The target is a glutaredoxin family protein from the Bacillus cereus group, possibly a single domain of it: MKTVIVYTKNNCPECEKVKFNLQWLPPEVKESHTFEYRNIDENKTHAEDLDDMGYSSVPVTFIEGEEEERVVGFQMGELQDLFGI

The starting binder is an antibody Fv: VH: QVQLVQSGAEVKKPGASVKVSCKAFGYTFTDDTIHWVRQAPGQGLEWVGWINPDTGRTRYAQKFQGRVTMTRDTSISTAYMELSRLRSDDTAVYYCARTEKRSRSRFESWGQGTMVTVSS VL: DIQMTQSPSSVSASVGDRVTIACQASQYIDLSFNWYQQRPGKAPQLLIYKVSNLESGVPSRFSGSGSGTDFTLTINSLQPEDFATYYCQQRYFFTATFGGGTKLEIK

The two are predicted to dock like this:
Amino acid sequence: MKTVIVYTKNNCPECEKVKFNLQWLPPEVKESHTFEYRNIDENKTHAEDLDDMGYSSVPVTFIEGEEEERVVGFQMGELQDLFGI
Amino acid sequence: QVQLVQSGAEVKKPGASVKVSCKAFGYTFTDDTIHWVRQAPGQGLEWVGWINPDTGRTRYAQKFQGRVTMTRDTSISTAYMELSRLRSDDTAVYYCARTEKRSRSRFESWGQGTMVTVSS
Amino acid sequence: DIQMTQSPSSVSASVGDRVTIACQASQYIDLSFNWYQQRPGKAPQLLIYKVSNLESGVPSRFSGSGSGTDFTLTINSLQPEDFATYYCQQRYFFTATFGGGTKLEIK
Repeated sequence: MKTVIVYTKNNCPECEKVKFNLQWLPPEVKESHTFEYRNIDENKTHAEDLDDMGYSSVPVTFIEGEEEERVVGFQMGELQDLFGI
Repeated sequence: QVQLVQSGAEVKKPGASVKVSCKAFGYTFTDDTIHWVRQAPGQGLEWVGWINPDTGRTRYAQKFQGRVTMTRDTSISTAYMELSRLRSDDTAVYYCARTEKRSRSRFESWGQGTMVTVSS
Repeated sequence: DIQMTQSPSSVSASVGDRVTIACQASQYIDLSFNWYQQRPGKAPQLLIYKVSNLESGVPSRFSGSGSGTDFTLTINSLQPEDFATYYCQQRYFFTATFGGGTKLEIK
């Protein structure tokens, strides 16, 4: 079971596009992953952690432990690549 | 005490392949990504790609896609870069470098480099 | 691909001088920007990460600044050991791109 991290914020259309696309992943992919949404407006520790990675803006999406594969912004092809689809 | 130790210099002919090794010491090998960077004589740094030693996943610079293969053997804490169909402009020093787990954004430690000479 | 344009390509300076090196990204890269130092015959070493943070053991005469696409490395009061080549680097997407390098030579 792998954890997918998505950094988000309030009032973020790009973040909503990411969430929507993750909801439509194939069932076998969704069953093998846990999804964790980290809202940087709700928890400044999330903003600090994201800043340590070199980002001040969202969304940023990655599988925990595979941070080099991170997807910056909404990029459907790159999001699909995270899951090998 | 982190150290990356690379294999020795190689001389190859055009069309051949080369496989460079990078052995890690002083940290948990599977925790940090290994990047490969090359530098032609008198030239700048050129990123080749990375491997995640835990998962075996790789990403390559577009220029090298189809010619480079990165692998690892976690039992001996060693990463490998193989470059095929060599040509003279592949002559360079090849470095391995690691990114520290926390940020995974910066190359904290570098190997000593491996000179690969491709000559007819 | 994100292009990193570094200037000047070389600079001659004396011990005690102040030197500024520039690097420009072809697109916005947020804070995903680092500087490396490479002494002759040696592997590169991390100097500054995330624009302005000094790596452990790096003297305070080094500083980094910038935002968005324009970044600078400043060396105050040059020392003999600072004569090296300096490379900027972006890490915004999953790739890395280095600038062309700036060779700092003793005058």

The site is largely acidic. One stretch of the target runs from helical Asp51, Asp52 and Met53 into a loop of Gly54, Tyr55, Ser56 and Ser57. A second loop presents Gly65, Glu66 through Glu69, Arg70 and Val72, and Gln75 and helical Glu78 complete the surface.

Binder residues are labelled heavy or light, and unlabelled residues belong to the target. Numbering is sequential along each chain and follows no antibody scheme. Every interface here is predicted, and every change in binding is computed rather than measured. Each variant is built on the baseline, the best design so far, and compared with it.

## Variant 1: light 50

Light p.Lys50Asn replaces a CDR-L2 lysine that rests against Asp51 and forms salt bridges with Asp51 and Asp52. The substitution is predicted to destabilize the complex severely. No reliable pose emerges, plausibly because a short, neutral amide cannot pair with the two carboxylates as lysine does.

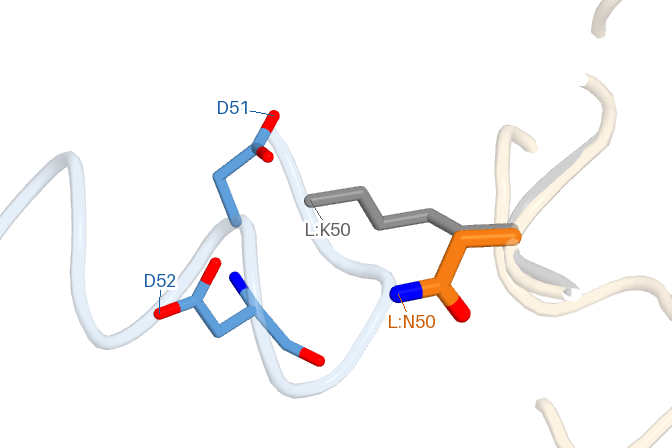
Light p.Lys50Asn on the baseline pose, with the old side chain gray, the new one orange, and target Asp51 and Asp52 blue. Here and below, any dashes link polar atoms that lie close in one sampled model; a bond that most other predictions lack is treated as absent in the text.

## Variant 2: heavy 105

In CDR-H3, heavy p.Ser105Thr adds a methyl group to a residue that only grazes Asp52 and Met53. Predicted binding is improved, and this becomes the baseline. The threonine sits against Met53, probably supplying a little nonpolar contact while keeping its hydroxyl.

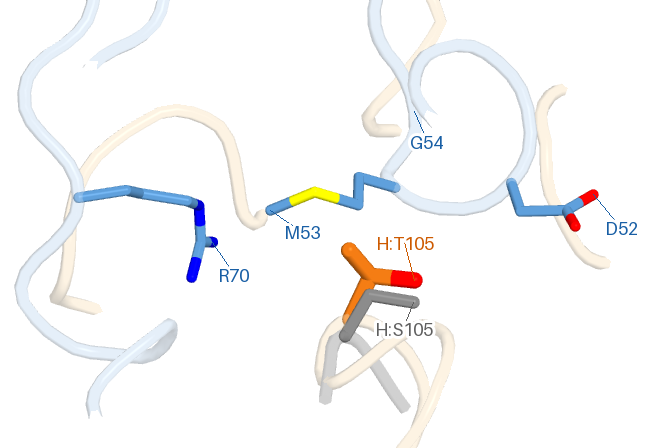
Heavy p.Ser105Thr with target Asp52, Met53, Gly54 and Arg70.

## Variant 3: light 30

Light p.Asp30Thr alters a CDR-L1 aspartate that lies against Tyr55 and Ser56 and hydrogen-bonds to the backbones and side chains of Ser56 and Ser57. Predicted binding is greatly reduced. The binder cannot be placed with confidence, which suggests that one hydroxyl cannot sustain the carboxylate's network.

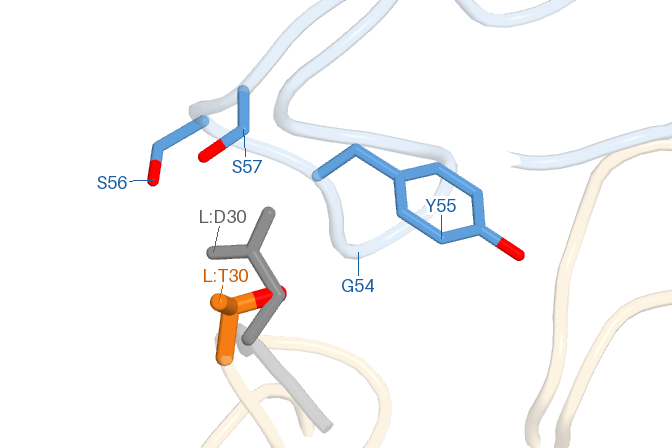
Light p.Asp30Thr on the baseline pose, beside target Gly54 through Ser57.

## Variant 4: heavy 50, light 30

Heavy p.Trp50Tyr shrinks a CDR-H2 ring that touches Glu68 and Glu69, while light p.Asp30Thr again removes the aspartate facing Ser56 and Ser57. The pair is predicted to destabilize the complex strongly, and the pose is uncertain. The light substitution does this alone, so little can be learned about the tyrosine.

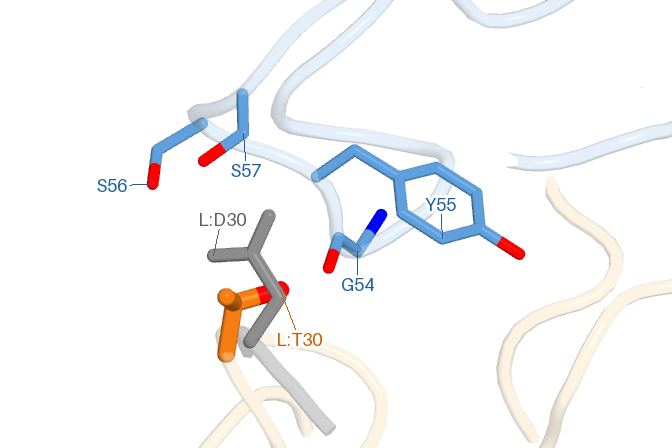
Light p.Asp30Thr from this pair, overlaid on the baseline pose near target Gly54 through Ser57.

## Variant 5: heavy 33 and 103

Heavy p.Thr33Lys lengthens a CDR-H1 residue lying against Glu68, and heavy p.Ser103Asn changes a CDR-H3 residue that brushes Asp52 and Met53. Predicted binding is sharply reduced, with no dependable pose to inspect. Lysine would seem to suit an acidic loop, but either larger side chain may lack room.

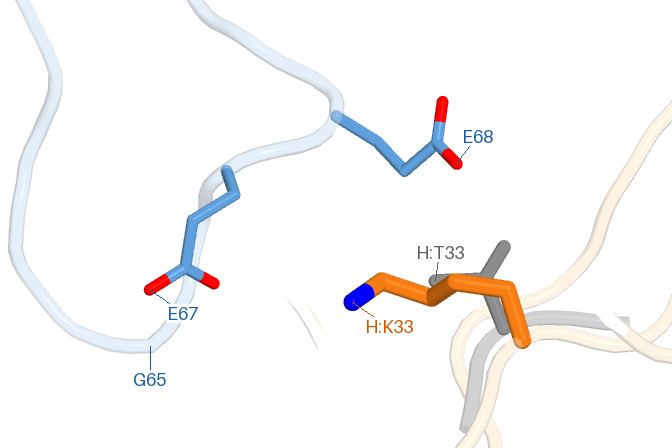
Heavy p.Thr33Lys with target Gly65, Glu67 and Glu68.

## Variant 6: heavy 57 and 105

Heavy p.Arg57Thr removes a CDR-H2 arginine that, in this baseline, only skims Glu66, Glu69 and Asp81. Alongside it, heavy p.Thr105Asn replaces the threonine against Met53. Together they are predicted to destabilize the complex greatly.

Heavy Asn105 keeps the Met53 contact and adds a hydrogen bond to the Asp52 backbone, heavy Thr57 stays peripheral, and light Asp30 loses its bond to the Ser57 side chain. These shifts hardly explain so large an effect, though losing positive charge near the glutamates may contribute.

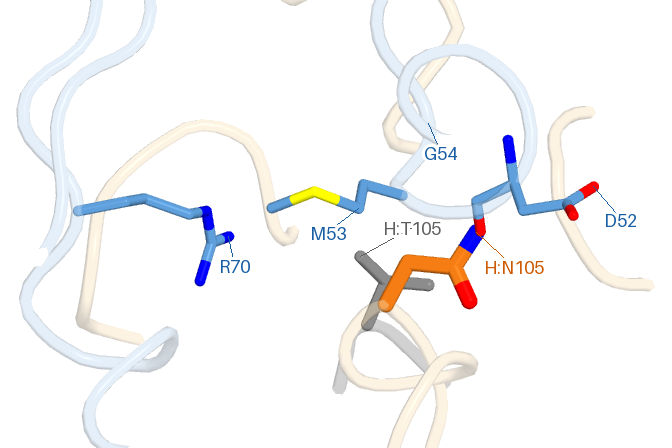
Heavy p.Thr105Asn with target Asp52, Met53, Gly54 and Arg70.

## Variant 7: light 30

Light p.Asp30Glu keeps the charge facing Ser56 and Ser57 but extends it by a methylene. Predicted binding is much reduced. Glutamate retains the bonds to both backbones and the Ser57 hydroxyl, yet loses the packing and side-chain bond to Ser56. Heavy Arg104 and heavy Thr105 also lose packing against Glu68 and Met53, respectively. Charge alone appears insufficient when the reach changes.

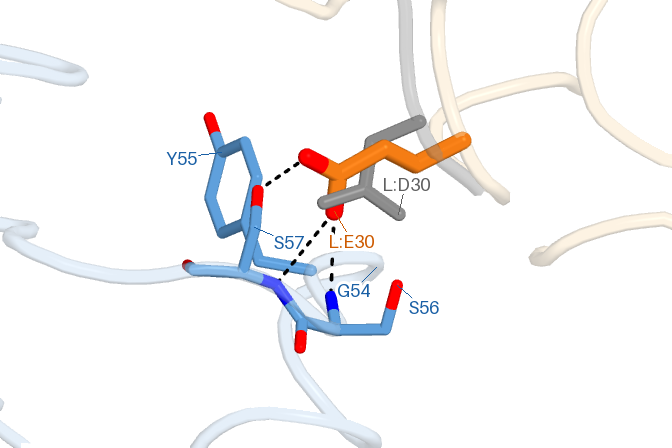
Light p.Asp30Glu with target Gly54 through Ser57.

## Variant 8: heavy 104, light 53 and 94

Heavy p.Arg104Pro removes a CDR-H3 arginine that touches Glu68 and forms a salt bridge with Glu67. Light p.Asn53Arg changes a CDR-L2 residue with no lasting target contact, and light p.Phe94Lys replaces a CDR-L3 ring that scarcely reaches Glu68 and Glu78. The combination is predicted to stabilize the complex, and all three enter the baseline.

Heavy Pro104 lies against Met53 and Arg70, while light Arg53 finds no partner. Light Lys94 contacts Glu69, hydrogen-bonds to the Arg70 backbone and forms a salt bridge with Glu78. Elsewhere, heavy Lys101 meets Gly65 and heavy Ser103 bonds to the Asp52 backbone, although heavy Thr105 loses its packing on Met53. An amine among glutamates is an attractive explanation, but this variant cannot apportion the credit.

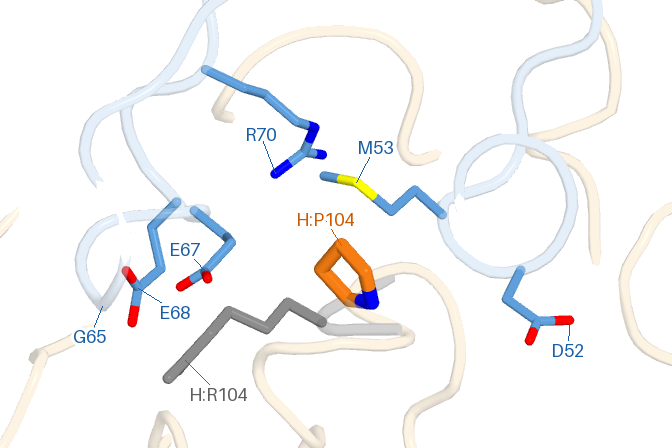
Heavy p.Arg104Pro with target residues including Met53, Glu67, Glu68 and Arg70.

## Variant 9: heavy 59, light 28 and 94

Heavy p.Arg59Asn replaces a CDR-H2 arginine paired with Glu69, light p.Tyr28His changes a CDR-L1 tyrosine hydrogen-bonded to Ser57, and light p.Lys94Glu reverses the charge beside Glu69, Arg70 and Glu78. Predicted binding is reduced.

The first two positions lose steady contact, and light Glu94 only brushes the target. New contacts from heavy His35 to Glu68 and from heavy Thr105 to Met53 do not compensate. The lost salt bridges are a likely cause, though no substitution is isolated.

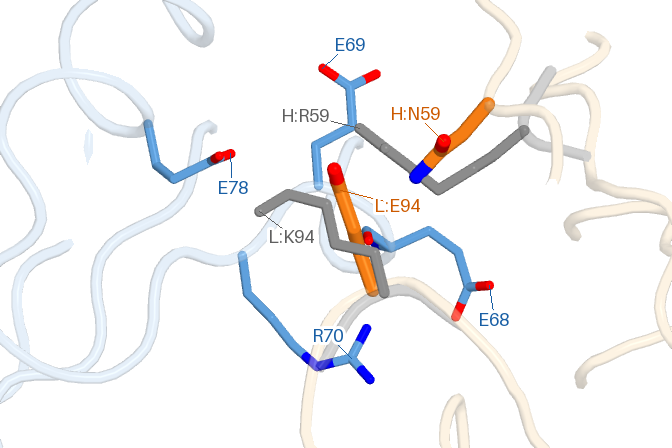
Light p.Lys94Glu and heavy p.Arg59Asn with target Glu68, Glu69, Arg70 and Glu78.

## Variant 10: heavy 106

Heavy p.Arg106Tyr exchanges a CDR-H3 arginine that has no regular partner on the target. Predicted binding is essentially unchanged, so the baseline stands. The tyrosine grazes Asp52, heavy Thr105 gains a bond to the Met53 backbone, and light Lys50 loses packing against Asp51. These small changes may cancel.

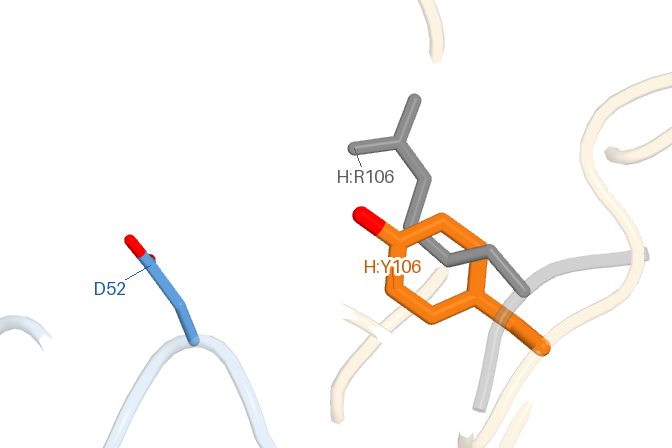
Heavy p.Arg106Tyr with target Asp52.

## Variant 11: light 30

Light p.Asp30Leu puts a similarly branched hydrocarbon in place of the carboxylate bonded to Ser56 and Ser57. It is predicted to destabilize the complex severely, and no convincing pose results. Leucine's side chain cannot accept hydrogen bonds, so it probably leaves the loop's donors unsatisfied.

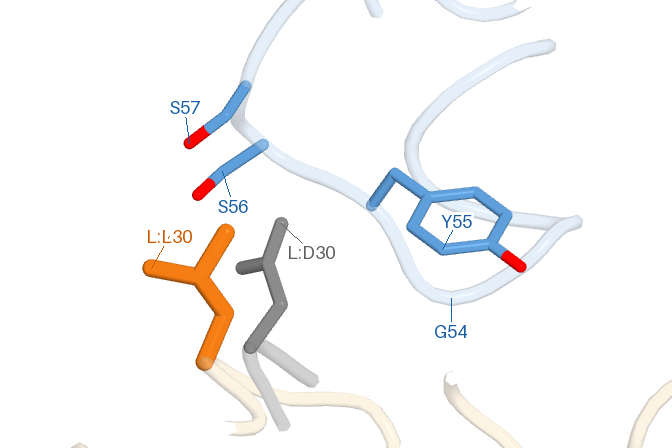
Light p.Asp30Leu on the baseline pose, beside target Gly54 through Ser57.

## Variant 12: heavy 101

Heavy p.Lys101Asn shortens and neutralizes a CDR-H3 residue that touches Gly65 and hydrogen-bonds to its backbone. Predicted binding is greatly reduced. The binder adopts a different pose, with heavy Asn101 against Tyr55 and bonded to Ser56 and Ser57. The lysine may therefore help orient the antibody on the acidic loop. New hydrogen bonds mean little when the whole interface has moved.

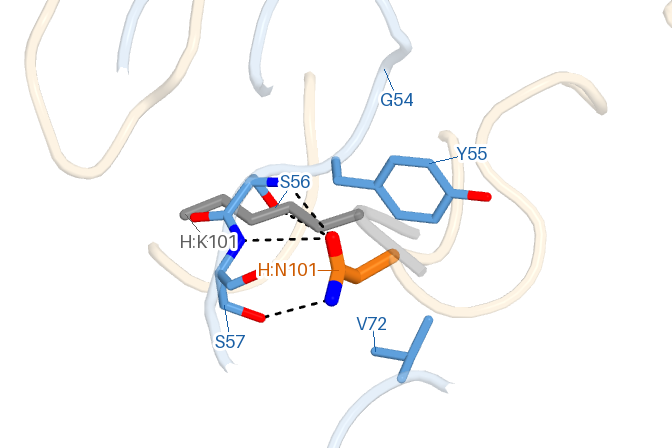
Heavy p.Lys101Asn, with the old binder laid onto the new pose near target Gly54 through Ser57 and Val72.

## Variant 13: light 94

Light p.Lys94Leu removes the amine from the residue that engages Glu69, the Arg70 backbone and Glu78. This is predicted to destabilize the complex strongly. Leucine rests against Glu69 and Arg70 but makes neither the hydrogen bond nor the salt bridge. Nearby polar contacts rearrange, with heavy Arg59 switching from Glu69 to Glu78. Since phenylalanine and glutamate also engage poorly here, the position appears to favor a positive hydrogen-bond donor.

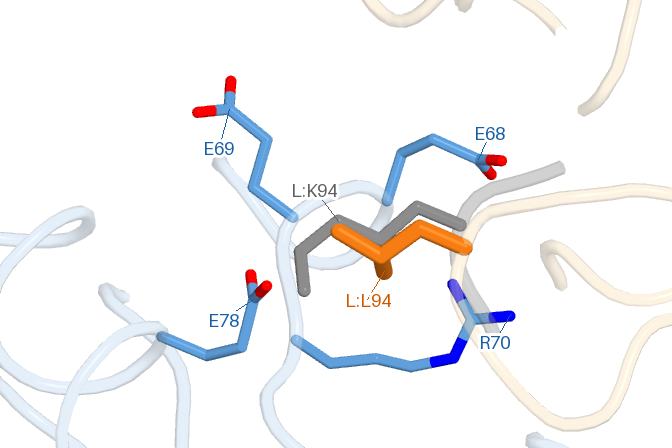
Light p.Lys94Leu with target Glu68, Glu69, Arg70 and Glu78.

## Variant 14: light 53

Light p.Arg53Thr places a small, neutral residue at a CDR-L2 position without persistent target contact. Predicted binding is improved, and the threonine joins the baseline. It makes no steady contact either, but light Lys50 releases Asp51, and light Leu31 settles against Asp51, Tyr55 and Ser56. The effect is presumably indirect, perhaps through the seating of neighboring loops.

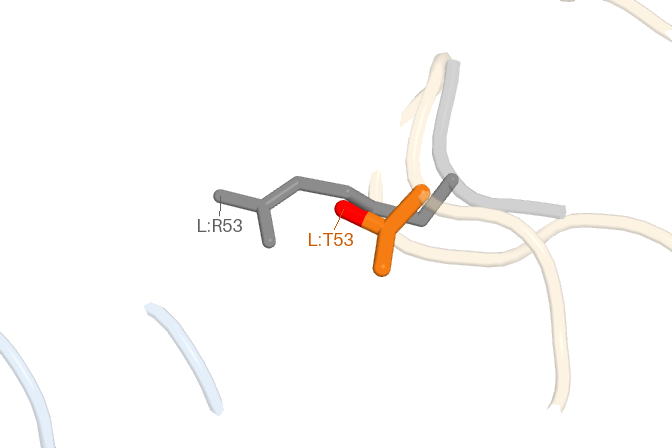
Light p.Arg53Thr, with no target residue near enough to draw.

## Variant 15: heavy 50 and 106

Heavy p.Trp50Gly deletes the ring against Glu68 and Glu69, and heavy p.Arg106Tyr again replaces the unpartnered arginine. The pair is predicted to stabilize the complex, and both are carried forward.

Heavy Gly50 has no steady contact, and heavy Tyr106 just reaches Asp52. Heavy Thr105 bonds to the Met53 backbone, light Tyr28 bonds to Ser57, and light Lys50 packs against Asp52, while light Leu31 leaves Tyr55. Removing bulk may let the interface settle. The tyrosine alone was neutral, which points toward the glycine or the combination, although that comparison used an earlier baseline.

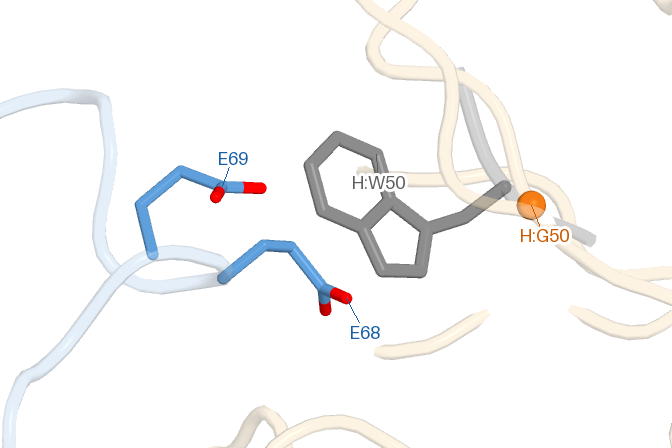
Heavy p.Trp50Gly with target Glu68 and Glu69.

## Variant 16: light 30

Light p.Asp30Gln puts a longer, neutral amide where aspartate holds the Ser56 hydroxyl and the backbones of Ser56 and Ser57. Predicted binding is sharply reduced. Like glutamate, glutamine bonds to both backbones and the Ser57 side chain but gives up the packing and side-chain bond to Ser56. Light Tyr28 also loses Ser57. The shared pattern suggests that extra length spoils the fit, whatever the charge.

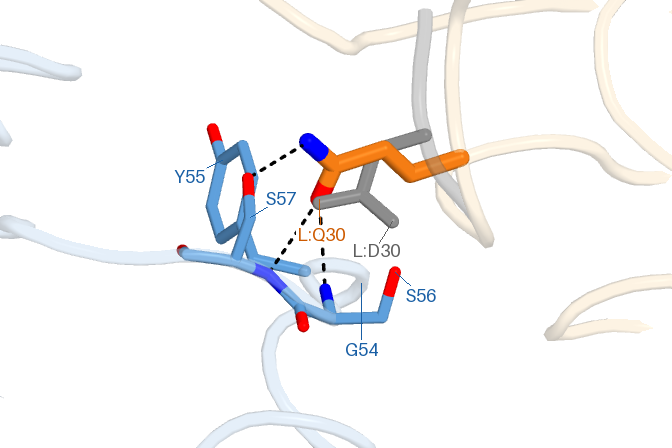
Light p.Asp30Gln with target Gly54 through Ser57.

## Variant 17: light 32

Light p.Ser32Leu enlarges a CDR-L1 serine that hydrogen-bonds to the Gly54 backbone through both its own backbone and its hydroxyl. The substitution is predicted to destabilize the complex greatly. Leucine contacts Gly54 and Tyr55, but those bonds disappear. Although light Lys50 gains contacts, heavy Thr99, heavy Pro104 and heavy Thr105 lose theirs with Glu68, Arg70 and Met53, respectively. The added bulk probably pries open a close polar fit.

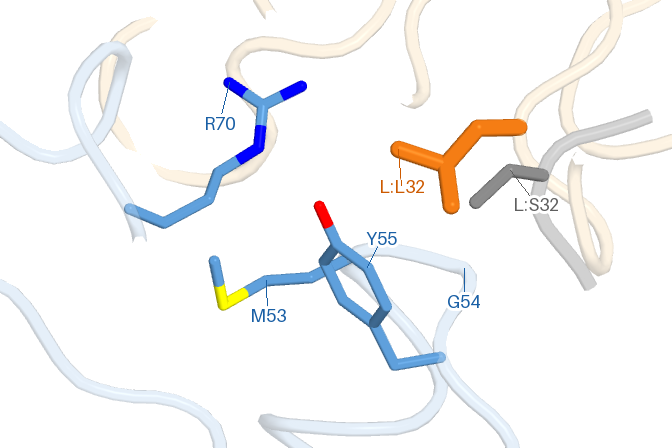
Light p.Ser32Leu with target Met53, Gly54, Tyr55 and Arg70.

## Variant 18: heavy 104

Heavy p.Pro104Arg restores the starting residue where proline touches Met53 and Arg70. Predicted binding is about the same, and the baseline keeps proline. Heavy Arg104 and heavy Lys101 form salt bridges with Asp52, and heavy Asn52 engages Glu68, but CDR-H3 loses hydrogen bonds to Glu68 and the backbones of Asp52 and Met53. The trade appears even, so proline seems dispensable in this setting.

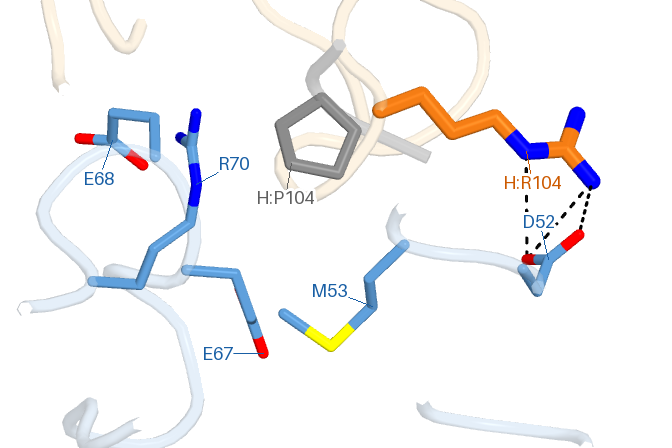
Heavy p.Pro104Arg with target Asp52, Met53, Glu67, Glu68 and Arg70.

## The resulting design

The best design overall is variant 15: VH: QVQLVQSGAEVKKPGASVKVSCKAFGYTFTDDTIHWVRQAPGQGLEWVGGINPDTGRTRYAQKFQGRVTMTRDTSISTAYMELSRLRSDDTAVYYCARTEKRSPTYFESWGQGTMVTVSS VL: DIQMTQSPSSVSASVGDRVTIACQASQYIDLSFNWYQQRPGKAPQLLIYKVSTLESGVPSRFSGSGSGTDFTLTINSLQPEDFATYYCQQRYFKTATFGGGTKLEIK

It differs from the start by heavy p.Trp50Gly, p.Arg104Pro, p.Ser105Thr and p.Arg106Tyr, and by light p.Asn53Thr and p.Phe94Lys. Its predicted binding is greatly improved over the start, and its interface is modelled with confidence.

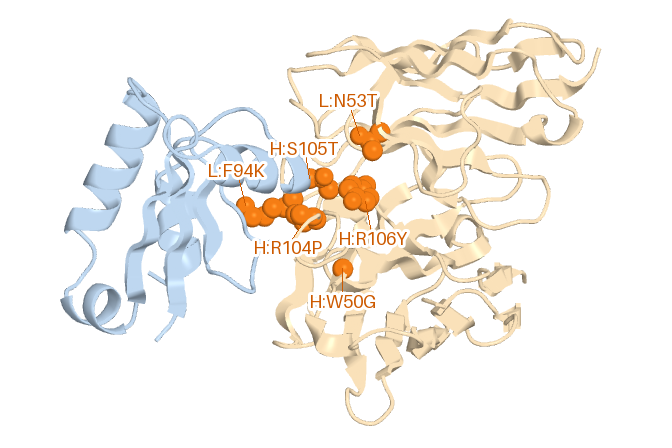
The final complex, with the target pale blue, the binder pale orange, and side chains that differ from the start as orange spheres.

## What this target wants

Along the target loop from Gly54 to Ser57, the predictions favor short, precisely placed polar side chains. Light position 30 prefers aspartate to threonine, leucine, glutamate and glutamine, and light position 32 prefers serine to leucine. Backbone hydrogen bonds from light Leu31, light Tyr92 and light Phe93 support the modelled interface, with both rings against Val72, though these positions were not varied.

Around the acidic patches, the predictions favor long, positive side chains: light Lys50 at Asp52, light Lys94 at Glu78, and heavy Lys101 near Gly65 and Glu67. Heavy Arg57 and heavy Arg59 pair with Glu69, and heavy Thr33 touches Glu68, but these were changed only alongside other substitutions. Beside Met53, threonine is favored over serine at heavy position 105, while heavy position 104 accepts proline or arginine.

Positive charge without a partner brings no evident predicted benefit: light position 53 does better with threonine, and heavy position 106 tolerates tyrosine, which is favored together with glycine at heavy position 50. The changes to avoid, by these predictions, are neutralizing an engaged lysine, lengthening light Asp30, and trading the hydrogen bonds of CDR-L1 for hydrophobic bulk.